# Nanobody swaps against a Cytophagales ABC transporter ATPase

The target is the ATPase component of an ABC-type multidrug transport system from Cytophagales.

Target sequence: MEIRLEHLSKRYSNKEWIFKDLSYTFETGERIAIIGNNGSGKSTLLRTIGGMSLPSSGHVHYLDKDTSIHEDELIRHITFASPYLELIEDFTLMEMLSFHFKFKLIRKQISHKELIRLMYFEGHENKLIKNFSSGMKQRLKLALAFHTEASVVLLDEPGSNLDQTGFNWYLQQLDALPSQTITIIASNQKEEYQSCNRIIDLSVPLGK

Starting nanobody, numbered sequentially along the chain: EVQLVESGGGLVQAGGSLRLSCVASGINIASLLLAWYRQPPGNERDWVATILGKITGYADSVKGRFTVSRDNAKNTLYLQMNSLEPEDTATYYCWDGYHNIWGQGTLVTVSS

Computed backbone of the complex, before any changes:
């Protein structure tokens, strides 16, 4: 799996460019951080890489062993955890898992019961998600991203709303991802991305 | 930036059919998690159908009667509703699960 950015630029209306003329290649097994000040366009770049937002100009290419991935198959390769991947808060935990895994494959074919245990949610199977704390909601979003079968994992501010126990859990789950996984983390908190080996800093042009 | 606009609602007799449309702007729907929800009068919003890539899913109450589809060239999500019953009366909303954006809704009334 490879993702190539070719002269990628994005702005909304006549406003300043969020990012301009970005060329970059994400290769199998890489862990990359996107950093920059709040409002610098980290989430926008992450969504554009994920194929959820259109660039203003330039291209994003998705390759599997030098073969282009068809647009409708892209969703089988990419999973995304962000503030905008909203949980269906009127669902119970079990309903949300059943819903999500109707569309996606669970990684390593573990059971829903085992996934609940990994999230520390035993006993909450019938609890409405709207009654979850912000930390529980964040942990659920991350668990869905980490345990969905995918070649690419996109994380937007993954440590947000987590206490120390939840943050340590996040780090353990991140480290357990397969070595071939491309992982892209949009963050301003170094502890969230300390395992990343490359950085894209949106406060400077790429490649400097 | 992303907007969803539903249309096609109206009054229909029980047993009839109706096709809802949801036009998206500012985004390419081909890779989105898209769904239809409905809110019956005086009730909570209920999940109806979802499409993600080529994979679809339906609530038990609508299976075999409703079909979700999309036209990527028109950037439009559809809900074909057949064999309508009075309990299908609701405001129908389309939803983009990646941006958490809802349309304004279109009212469907099924008379007995």
């Amino acid at each position: 799996m490879e993702i190539r950015l070719e002269h990628l630029s994005k702005r909304y209306s006549n406003k300043e460019w969020i990012f301009k003329d970005l060329s970059y290649t994400f290769e199998t097994g890489e862990r990359i951080a996107i950093i920059g000040n709040n409002g610098s366009g980290k989430s926008t770049l992450l969504r554009t890489i994920g194929g959820m937002s259109l660039p203003s100009s330039g291209h994003v290419h998705y390759l599997d062993k030098d073969t282009s991935i068809h647009e409708d198959e892209l969703i089988r390769h990419i999973t995304f955890a962000s503030p905008y991947l909203e949980l269906i808060e009127d669902f119970t935990l079990m309903e949300m898992l059943s819903f999500h895994f109707k569309f996606k494959l669970i990684r390593k074919q573990i059971s829903h019961k085992e996934l609940i245990r990994l999230m520390y949610f035993e006993g909450h199977e019938n609890k409405l998600i709207k009654n979850f704390s912000s930390g529980m909601k964040q942990r659920l979003k991350l668990a869905l991203a980490f345990h969905t079968e995918a070649s690419v994992v996109l994380l937007d501010e993954p440590g947000s709303n987590l206490d120390q126990t939840g943050f340590n859990w996040y780090l353990q789950q991140l480290d357990a991802l397969p070595s071939q996984t491309i992982t892209i983390i949009a963050s301003n908190q170094k502890e969230e991305y300390q395992s990343c080996n490359r950085i894209i800093d949106l406060s400077v042009p790429l490649g400097k | 930036e992303v907007q969803l606009v539903e249309s096609g609602g109206g009054l229909v007799q029980a047993g009839g059919s109706l096709r809802l449309s949801c036009v998206a702007s500012g985004i390419n729907i081909a890779s989105l998690l898209l769904a239809w929800y409905r809110q019956p009068p005086g009730n909570e919003r209920d999940w109806v159908a979802t499409i993600l890539g080529k994979i679809t899913g339906y609530a038990d109450s609508v299976k075999g009667r409703f079909t979700v589809s999309r036209d990527n060239a028109k950037n439009t999500l559809y809900l074909q509703m057949n064999s309508l019953e009075p309990e299908d009366t609701a405001t129908y909303y389309c939803w983009d699960g990646y941006h958490n954006i809802w349309g304004q809704g279109t009212l469907v009334t099924v008379s007995s």

All structures and binding effects here are model predictions, so experiments could show something different.

## Step 1: N28F + H99F

The N28F + H99F variant was predicted to engage the target far more strongly than the starting design, and became the current lead. In CDR1, Asn28 had hydrogen-bonded to target Glu71. Phe28 gave that up, kept the packing on target Leu54 and gained a backbone hydrogen bond with target Met52. In CDR3, Phe99 lay against target Arg47 and Met52, as histidine had. The new backbone pairing may have helped, but neither swap was tested alone.

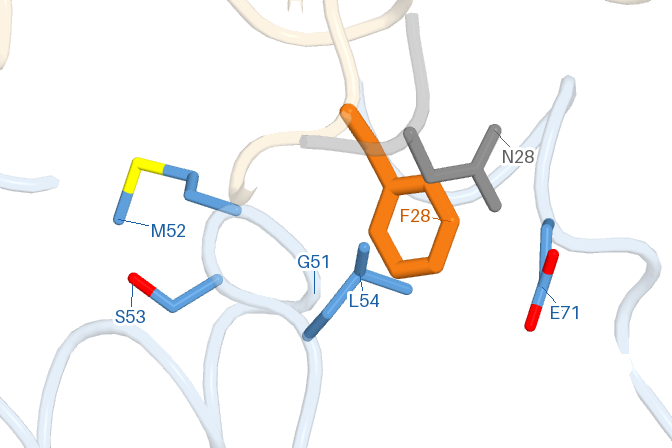
N28F near target Met52, Leu54 and Glu71, with the old side chain gray, the new one orange and target residues blue. Dashes in these pictures mark polar contacts in a single prediction; only those that persist from model to model count as bonds in the text.

## Step 2: I55Y

I55Y made the binder's predicted binding far worse. Ile55 in CDR2 had rested against target Phe99, Lys102 and Phe103, and with tyrosine the model could not place the binder reliably. This patch may suit a compact aliphatic side chain and lack room for a phenol ring.

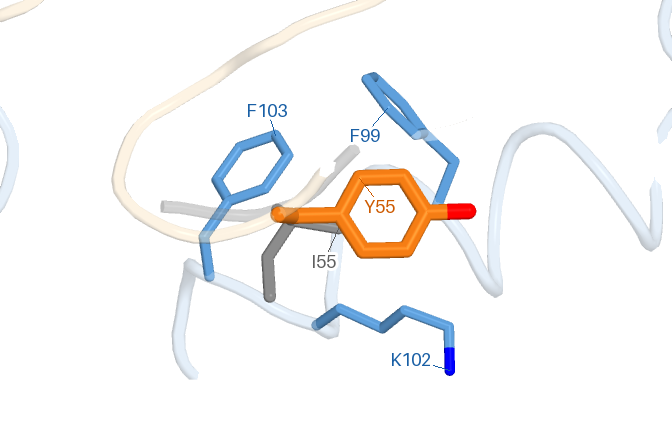
I55Y beside target Phe99, Lys102 and Phe103.

## Step 3: S31Y + A35M + I51M + F99R

The binding outlook for these swaps was strongly negative, and no dependable complex emerged. Binder Ser31 had contacted target Ile75, while Ala35 and Ile51 only grazed the target. Replacing binder Phe99 with arginine would put a positive charge beside target Arg47. Repulsion is plausible, though crowding from Tyr31 or Met35 could also explain the result.

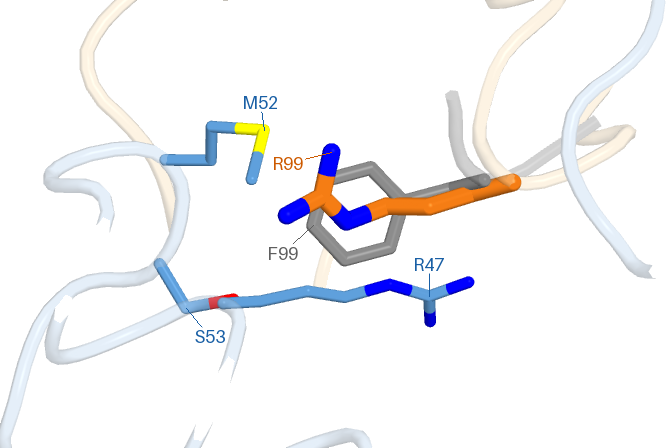
F99R laid onto the earlier design's pose, near target Arg47, Met52 and Ser53.

## Step 4: F28W + L32F + G53A + K54D

Predicted affinity after these swaps stood below that of the current lead. Trp28 leaned on target Glu71, losing the Leu54 packing and the backbone bond with Met52. Binder Gly26 also lost its backbone bond with target Leu54, so the larger ring may have displaced CDR1.

Phe32 kept the contact with target Met52, and Ala53 met target Phe103. Asp54 removed a positive charge near target Arg76 but found no stable partner.

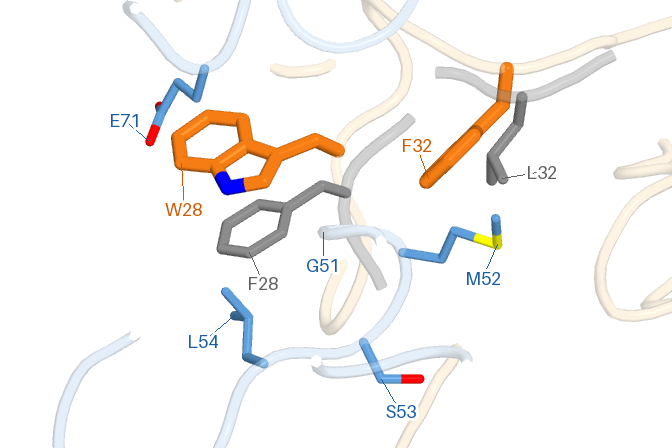
F28W and L32F near target Met52, Leu54 and Glu71.

## Step 5: G97S

G97S was expected to raise affinity greatly, and this variant became the current lead. Gly97 in CDR3 already paired backbone to backbone with target Glu86. Serine kept that pairing and added a side-chain hydrogen bond to the same residue's backbone, while binder Leu33 gained contact with target Phe99. The small hydroxyl probably satisfied an available polar group without crowding it, and serine may also have made the loop less floppy.

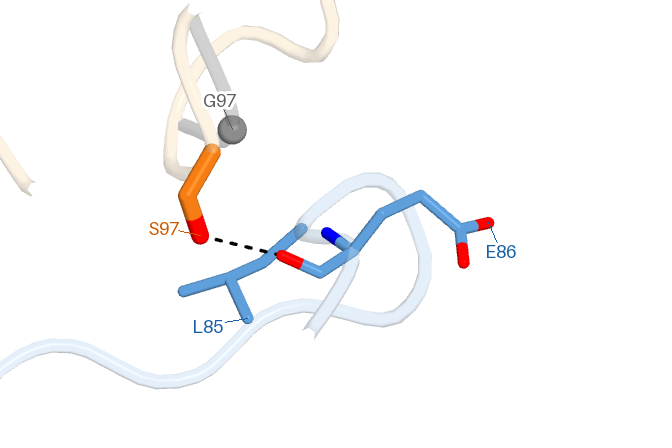
G97S beside target Leu85 and Glu86.

## Step 6: L32Q + L33S + S97T + F99Y

This variant was predicted to engage the target far less strongly than the current lead, with no trustworthy binding position. Binder Leu32 had covered target Met52, and Leu33 had covered target Ile88 and Phe99. Making both polar probably removed useful hydrophobic contact. Thr97 also added a methyl at the position bonded to target Glu86, and Tyr99 a hydroxyl at the one facing target Arg47, so the cause stayed unresolved.

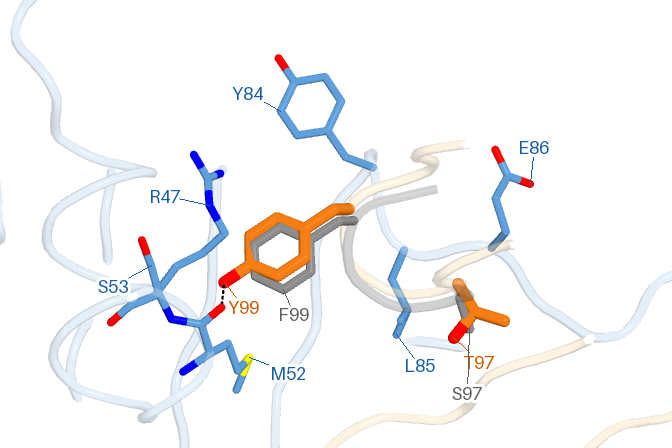
S97T and F99Y near target Arg47, Met52, Leu85 and Glu86.

## Step 7: F28L

F28L left predicted binding about the same, and the current lead stayed. Phe28 had by now settled against target Glu71, whereas leucine lay on target Leu54. Both kept the backbone bond with target Met52, which suggests that this position did not need an aromatic ring.

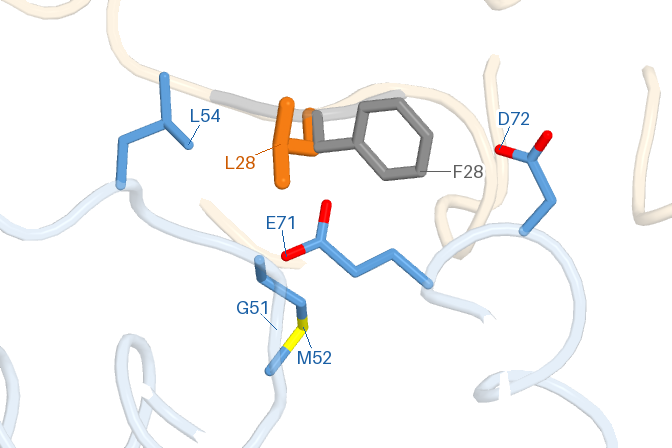
F28L near target Met52, Leu54 and Glu71.

## Step 8: F28V + S31A + T50Q + Y98A

The binding outlook for this set was negative. Val28 retained the backbone bond with target Met52 and nestled against Met52, Ser53 and Leu54. Ala31 traded target Ile75 for Met52, and Gln50 added target Phe91 to the Ile88 and Phe99 contacts of threonine.

Ala98 showed a backbone bond to target Arg47 and still reached Phe80, but lost tyrosine's packing on Met52 and Leu85. Uncovering those hydrophobic residues is a plausible cost, although this swap was not isolated.

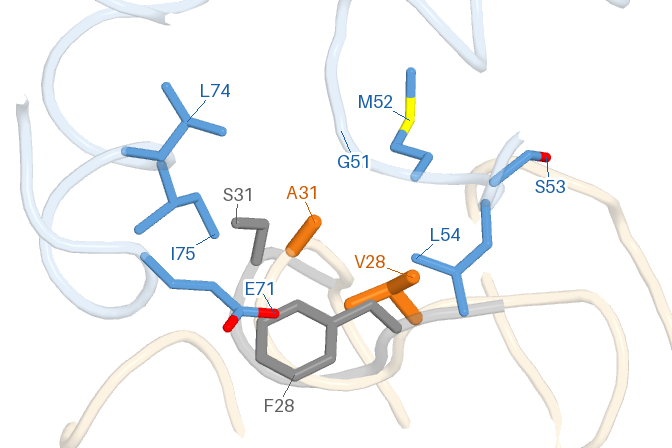
F28V and S31A near target Met52, Ser53, Leu54 and Ile75.

## Step 9: S97T

Computed affinity after S97T fell below that of the current lead. Threonine kept the backbone pairing with target Glu86 but merely pressed against that residue, without serine's side-chain hydrogen bond. Its extra methyl may have turned the hydroxyl away.

Elsewhere, binder Tyr37 gained a bond to target Asp90 while Trp47 lost one, and binder Leu33 left target Phe99. This swap may therefore explain part of the loss in step 6.

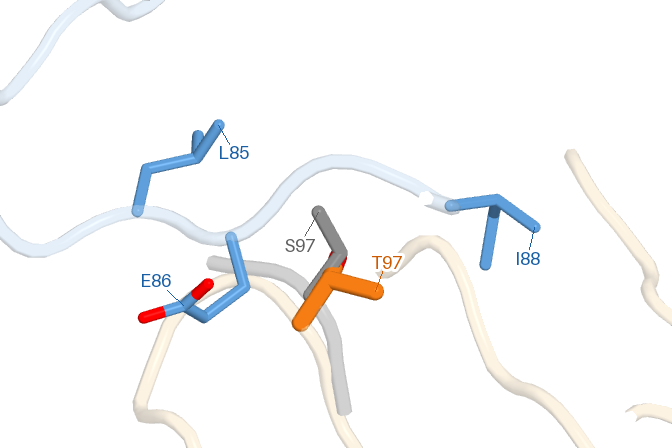
S97T beside target Leu85, Glu86 and Ile88.

## Step 10: S31T + L32W + L52I + K54R

These swaps were expected to lower affinity. Thr31 only brushed target Ile75, which serine had rested on, and Trp32 stayed on target Met52. Ile52 added target Ile75 to its contacts with Phe99 and Phe103, while Arg54 remained as peripheral as lysine. Binder Phe28 lost its backbone bond with target Met52, so extra bulk in CDR1 may again have shifted the loop.

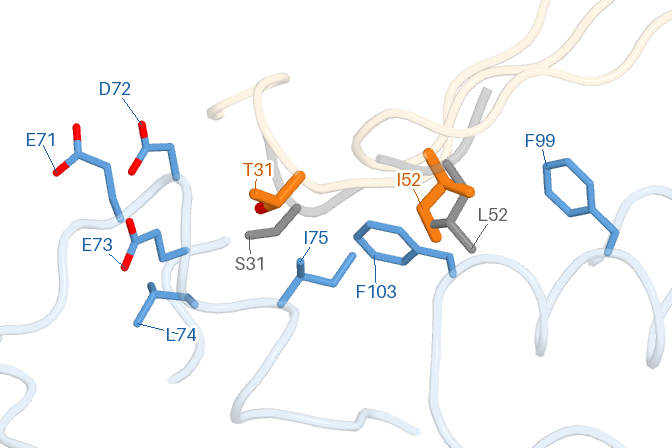
L52I and S31T near target Glu71, Ile75, Phe99 and Phe103.

## Step 11: A30R

The A30R variant was predicted to engage the target about as strongly as the current lead, and was not kept. Ala30 in CDR1 had hardly reached the target. Arginine formed a salt bridge with target Glu71 and hydrogen bonds to the Gly51 and Glu71 backbones, while binder Phe28 moved from target Glu71 to Ser53. The new contacts did not translate into a gain, perhaps because fixing and desolvating an arginine has its own cost.

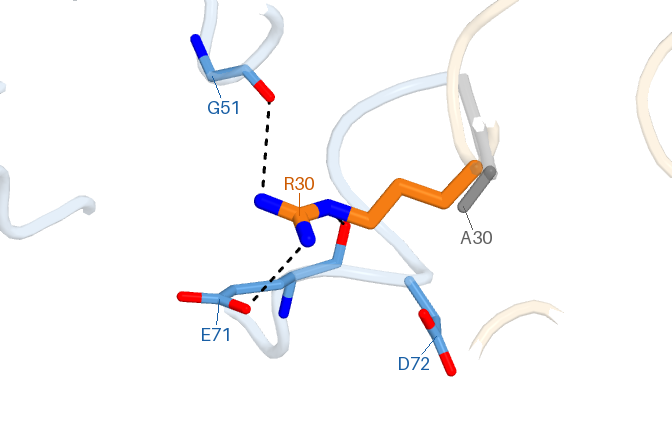
A30R near target Gly51, Glu71 and Asp72.

## Step 12: A30R + I55V + G57K + F99H

Together these swaps improved predicted binding, and all were carried into the current lead. Arg30 again formed its salt bridge with target Glu71. Val55 held isoleucine's contacts with a smaller side chain. Where Gly57 had only skimmed target Phe99, lysine stretched along target Phe91, Glu95 and Phe99, a setting suited to its hydrocarbon stem and positive tip, though no salt bridge appeared.

Binder His99, the starting residue, kept the packing on target Arg47 and Met52 and added a hydrogen bond to Ser53. Binder Ser31 regained a bond to the target Gly51 backbone. Since A30R alone was neutral, the gain probably needed at least one of the other swaps.

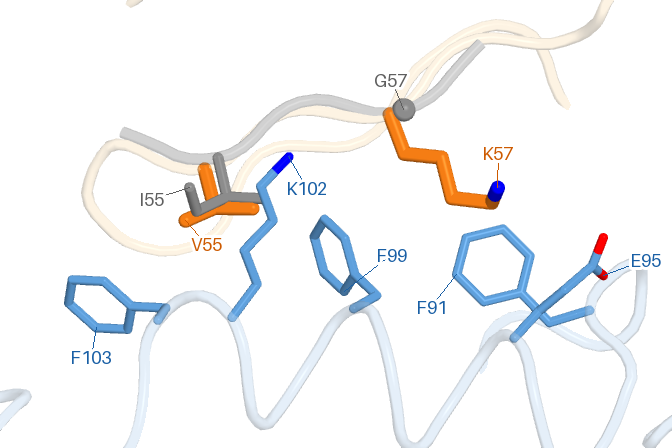
I55V and G57K near target Phe91, Glu95, Phe99, Lys102 and Phe103.

## Step 13: R30F + L52T

The binding outlook for R30F + L52T was negative. Phe30 still touched target Glu71 but could offer neither the salt bridge nor arginine's hydrogen bond. Thr52 stayed on target Phe99 and Phe103, presenting a smaller, more polar side chain to those rings. Alanine had served as well as arginine at position 30 earlier, so the lost salt bridge may not be the whole explanation.

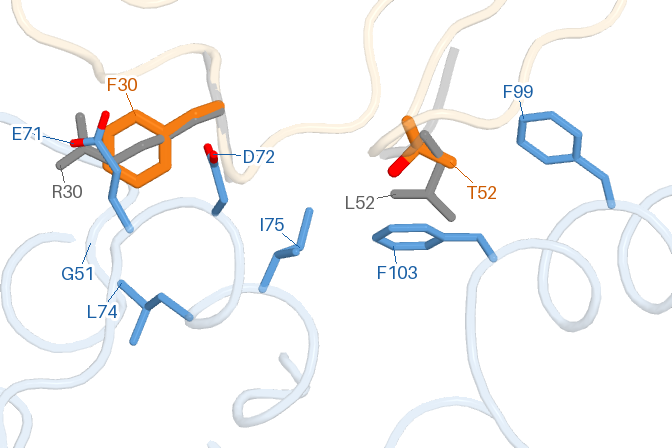
R30F and L52T near target Glu71, Phe99 and Phe103.

## Step 14: G26F

Predicted affinity after G26F stood far below that of the current lead. Gly26 had paired with the backbone of target Leu54, whereas phenylalanine made no lasting contact. Binder Phe28 lost its backbone bond with target Met52, and Glu1 its bond to target Ser13. New packing by binder Ile27 and Ile29 evidently did not compensate. Glycine probably allowed a backbone shape or close approach that phenylalanine could not.

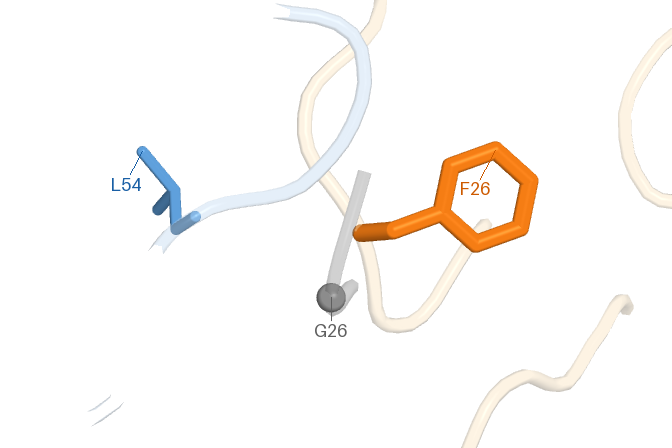
G26F beside target Leu54.

## Step 15: F28T + S97I

F28T + S97I was expected to lower affinity sharply. Thr28 lost the backbone bond with target Met52 and hardly met the surface, while binder Gly26 and Ser31 lost their bonds to target Leu54 and Gly51. Ile97 kept its backbone pairing and lay against target Glu86, Leu87 and Ile88, but had no hydroxyl to bond with. Both CDR1 and CDR3 thus gave up hydrogen bonds, and either loss could have mattered.

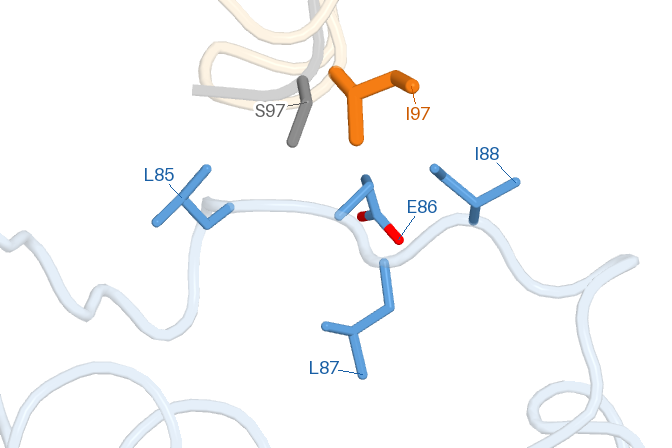
S97I beside target Leu85, Glu86, Leu87 and Ile88.

## Step 16: K54V + Y98M

This variant was predicted to engage the target about as strongly as the current lead, which stayed in place. Val54, like lysine, only grazed target Phe103. Met98 preserved the backbone bond to target Arg47 and the packing on Met52 and Leu85, and also reached Phe80. Set beside the alanine variant, this suggests that hydrophobic reach mattered more here than tyrosine's ring or hydroxyl.

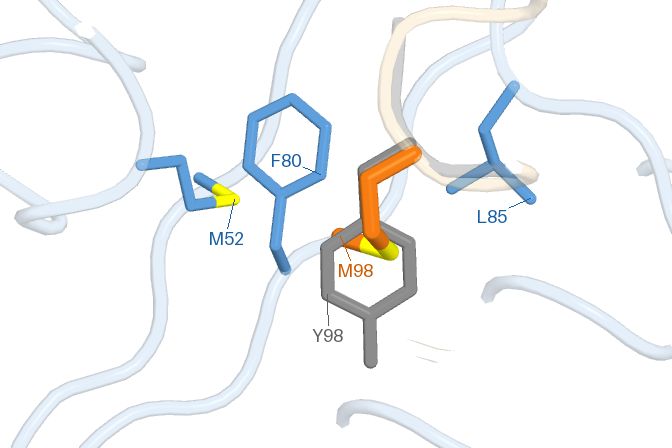
Y98M near target Met52, Phe80 and Leu85.

## The final design and what the predictions favor

The best design was the one from step 12, carrying N28F + A30R + I55V + G57K + G97S relative to the start. Its modelled interface was confident, and its predicted binding was far better than that of the starting nanobody.

Final sequence: EVQLVESGGGLVQAGGSLRLSCVASGIFIRSLLLAWYRQPPGNERDWVATILGKVTKYADSVKGRFTVSRDNAKNTLYLQMNSLEPEDTATYYCWDSYHNIWGQGTLVTVSS

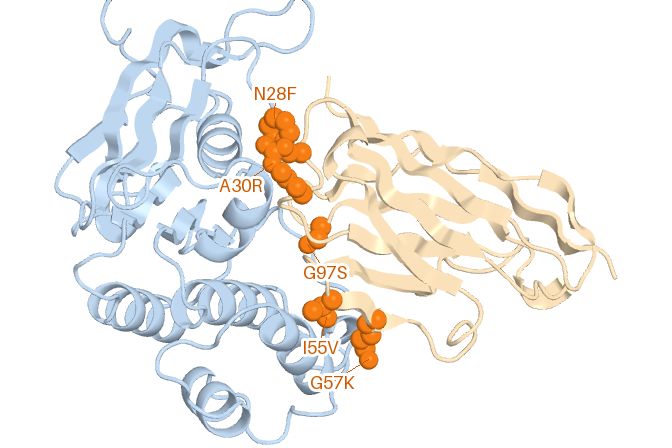
The whole final complex, with the target pale blue, the binder pale orange and side chains that differ from the start as orange spheres.

The predictions favor a binder that pairs with the backbone of this target's loops. In CDR1, that means Gly26 against target Leu54 and a hydrophobic residue such as phenylalanine or leucine at position 28 against target Met52. In CDR3, it means Ser97 against target Glu86, the clearest gain from a single swap.

Around those anchors, the models favor hydrophobic cover: leucines at binder positions 32 and 33, tyrosine or methionine at 98 over target Met52 and Leu85, and compact aliphatic residues at 52 and 55 on target Phe99 and Phe103. Framework Trp47 and CDR3 Trp95 covered target Ile88 but were never varied. Binder position 99 accepted histidine or phenylalanine, while Arg30 and Lys57 helped, if at all, only in combination.

The predictions argue against bulky rings at binder positions 26 and 55, and against beta-branched residues at 97. More tentatively, they disfavor enlarging positions 31 and 32, tryptophan or threonine at 28, alanine at 98, arginine at 99, and polar replacements for the interface leucines.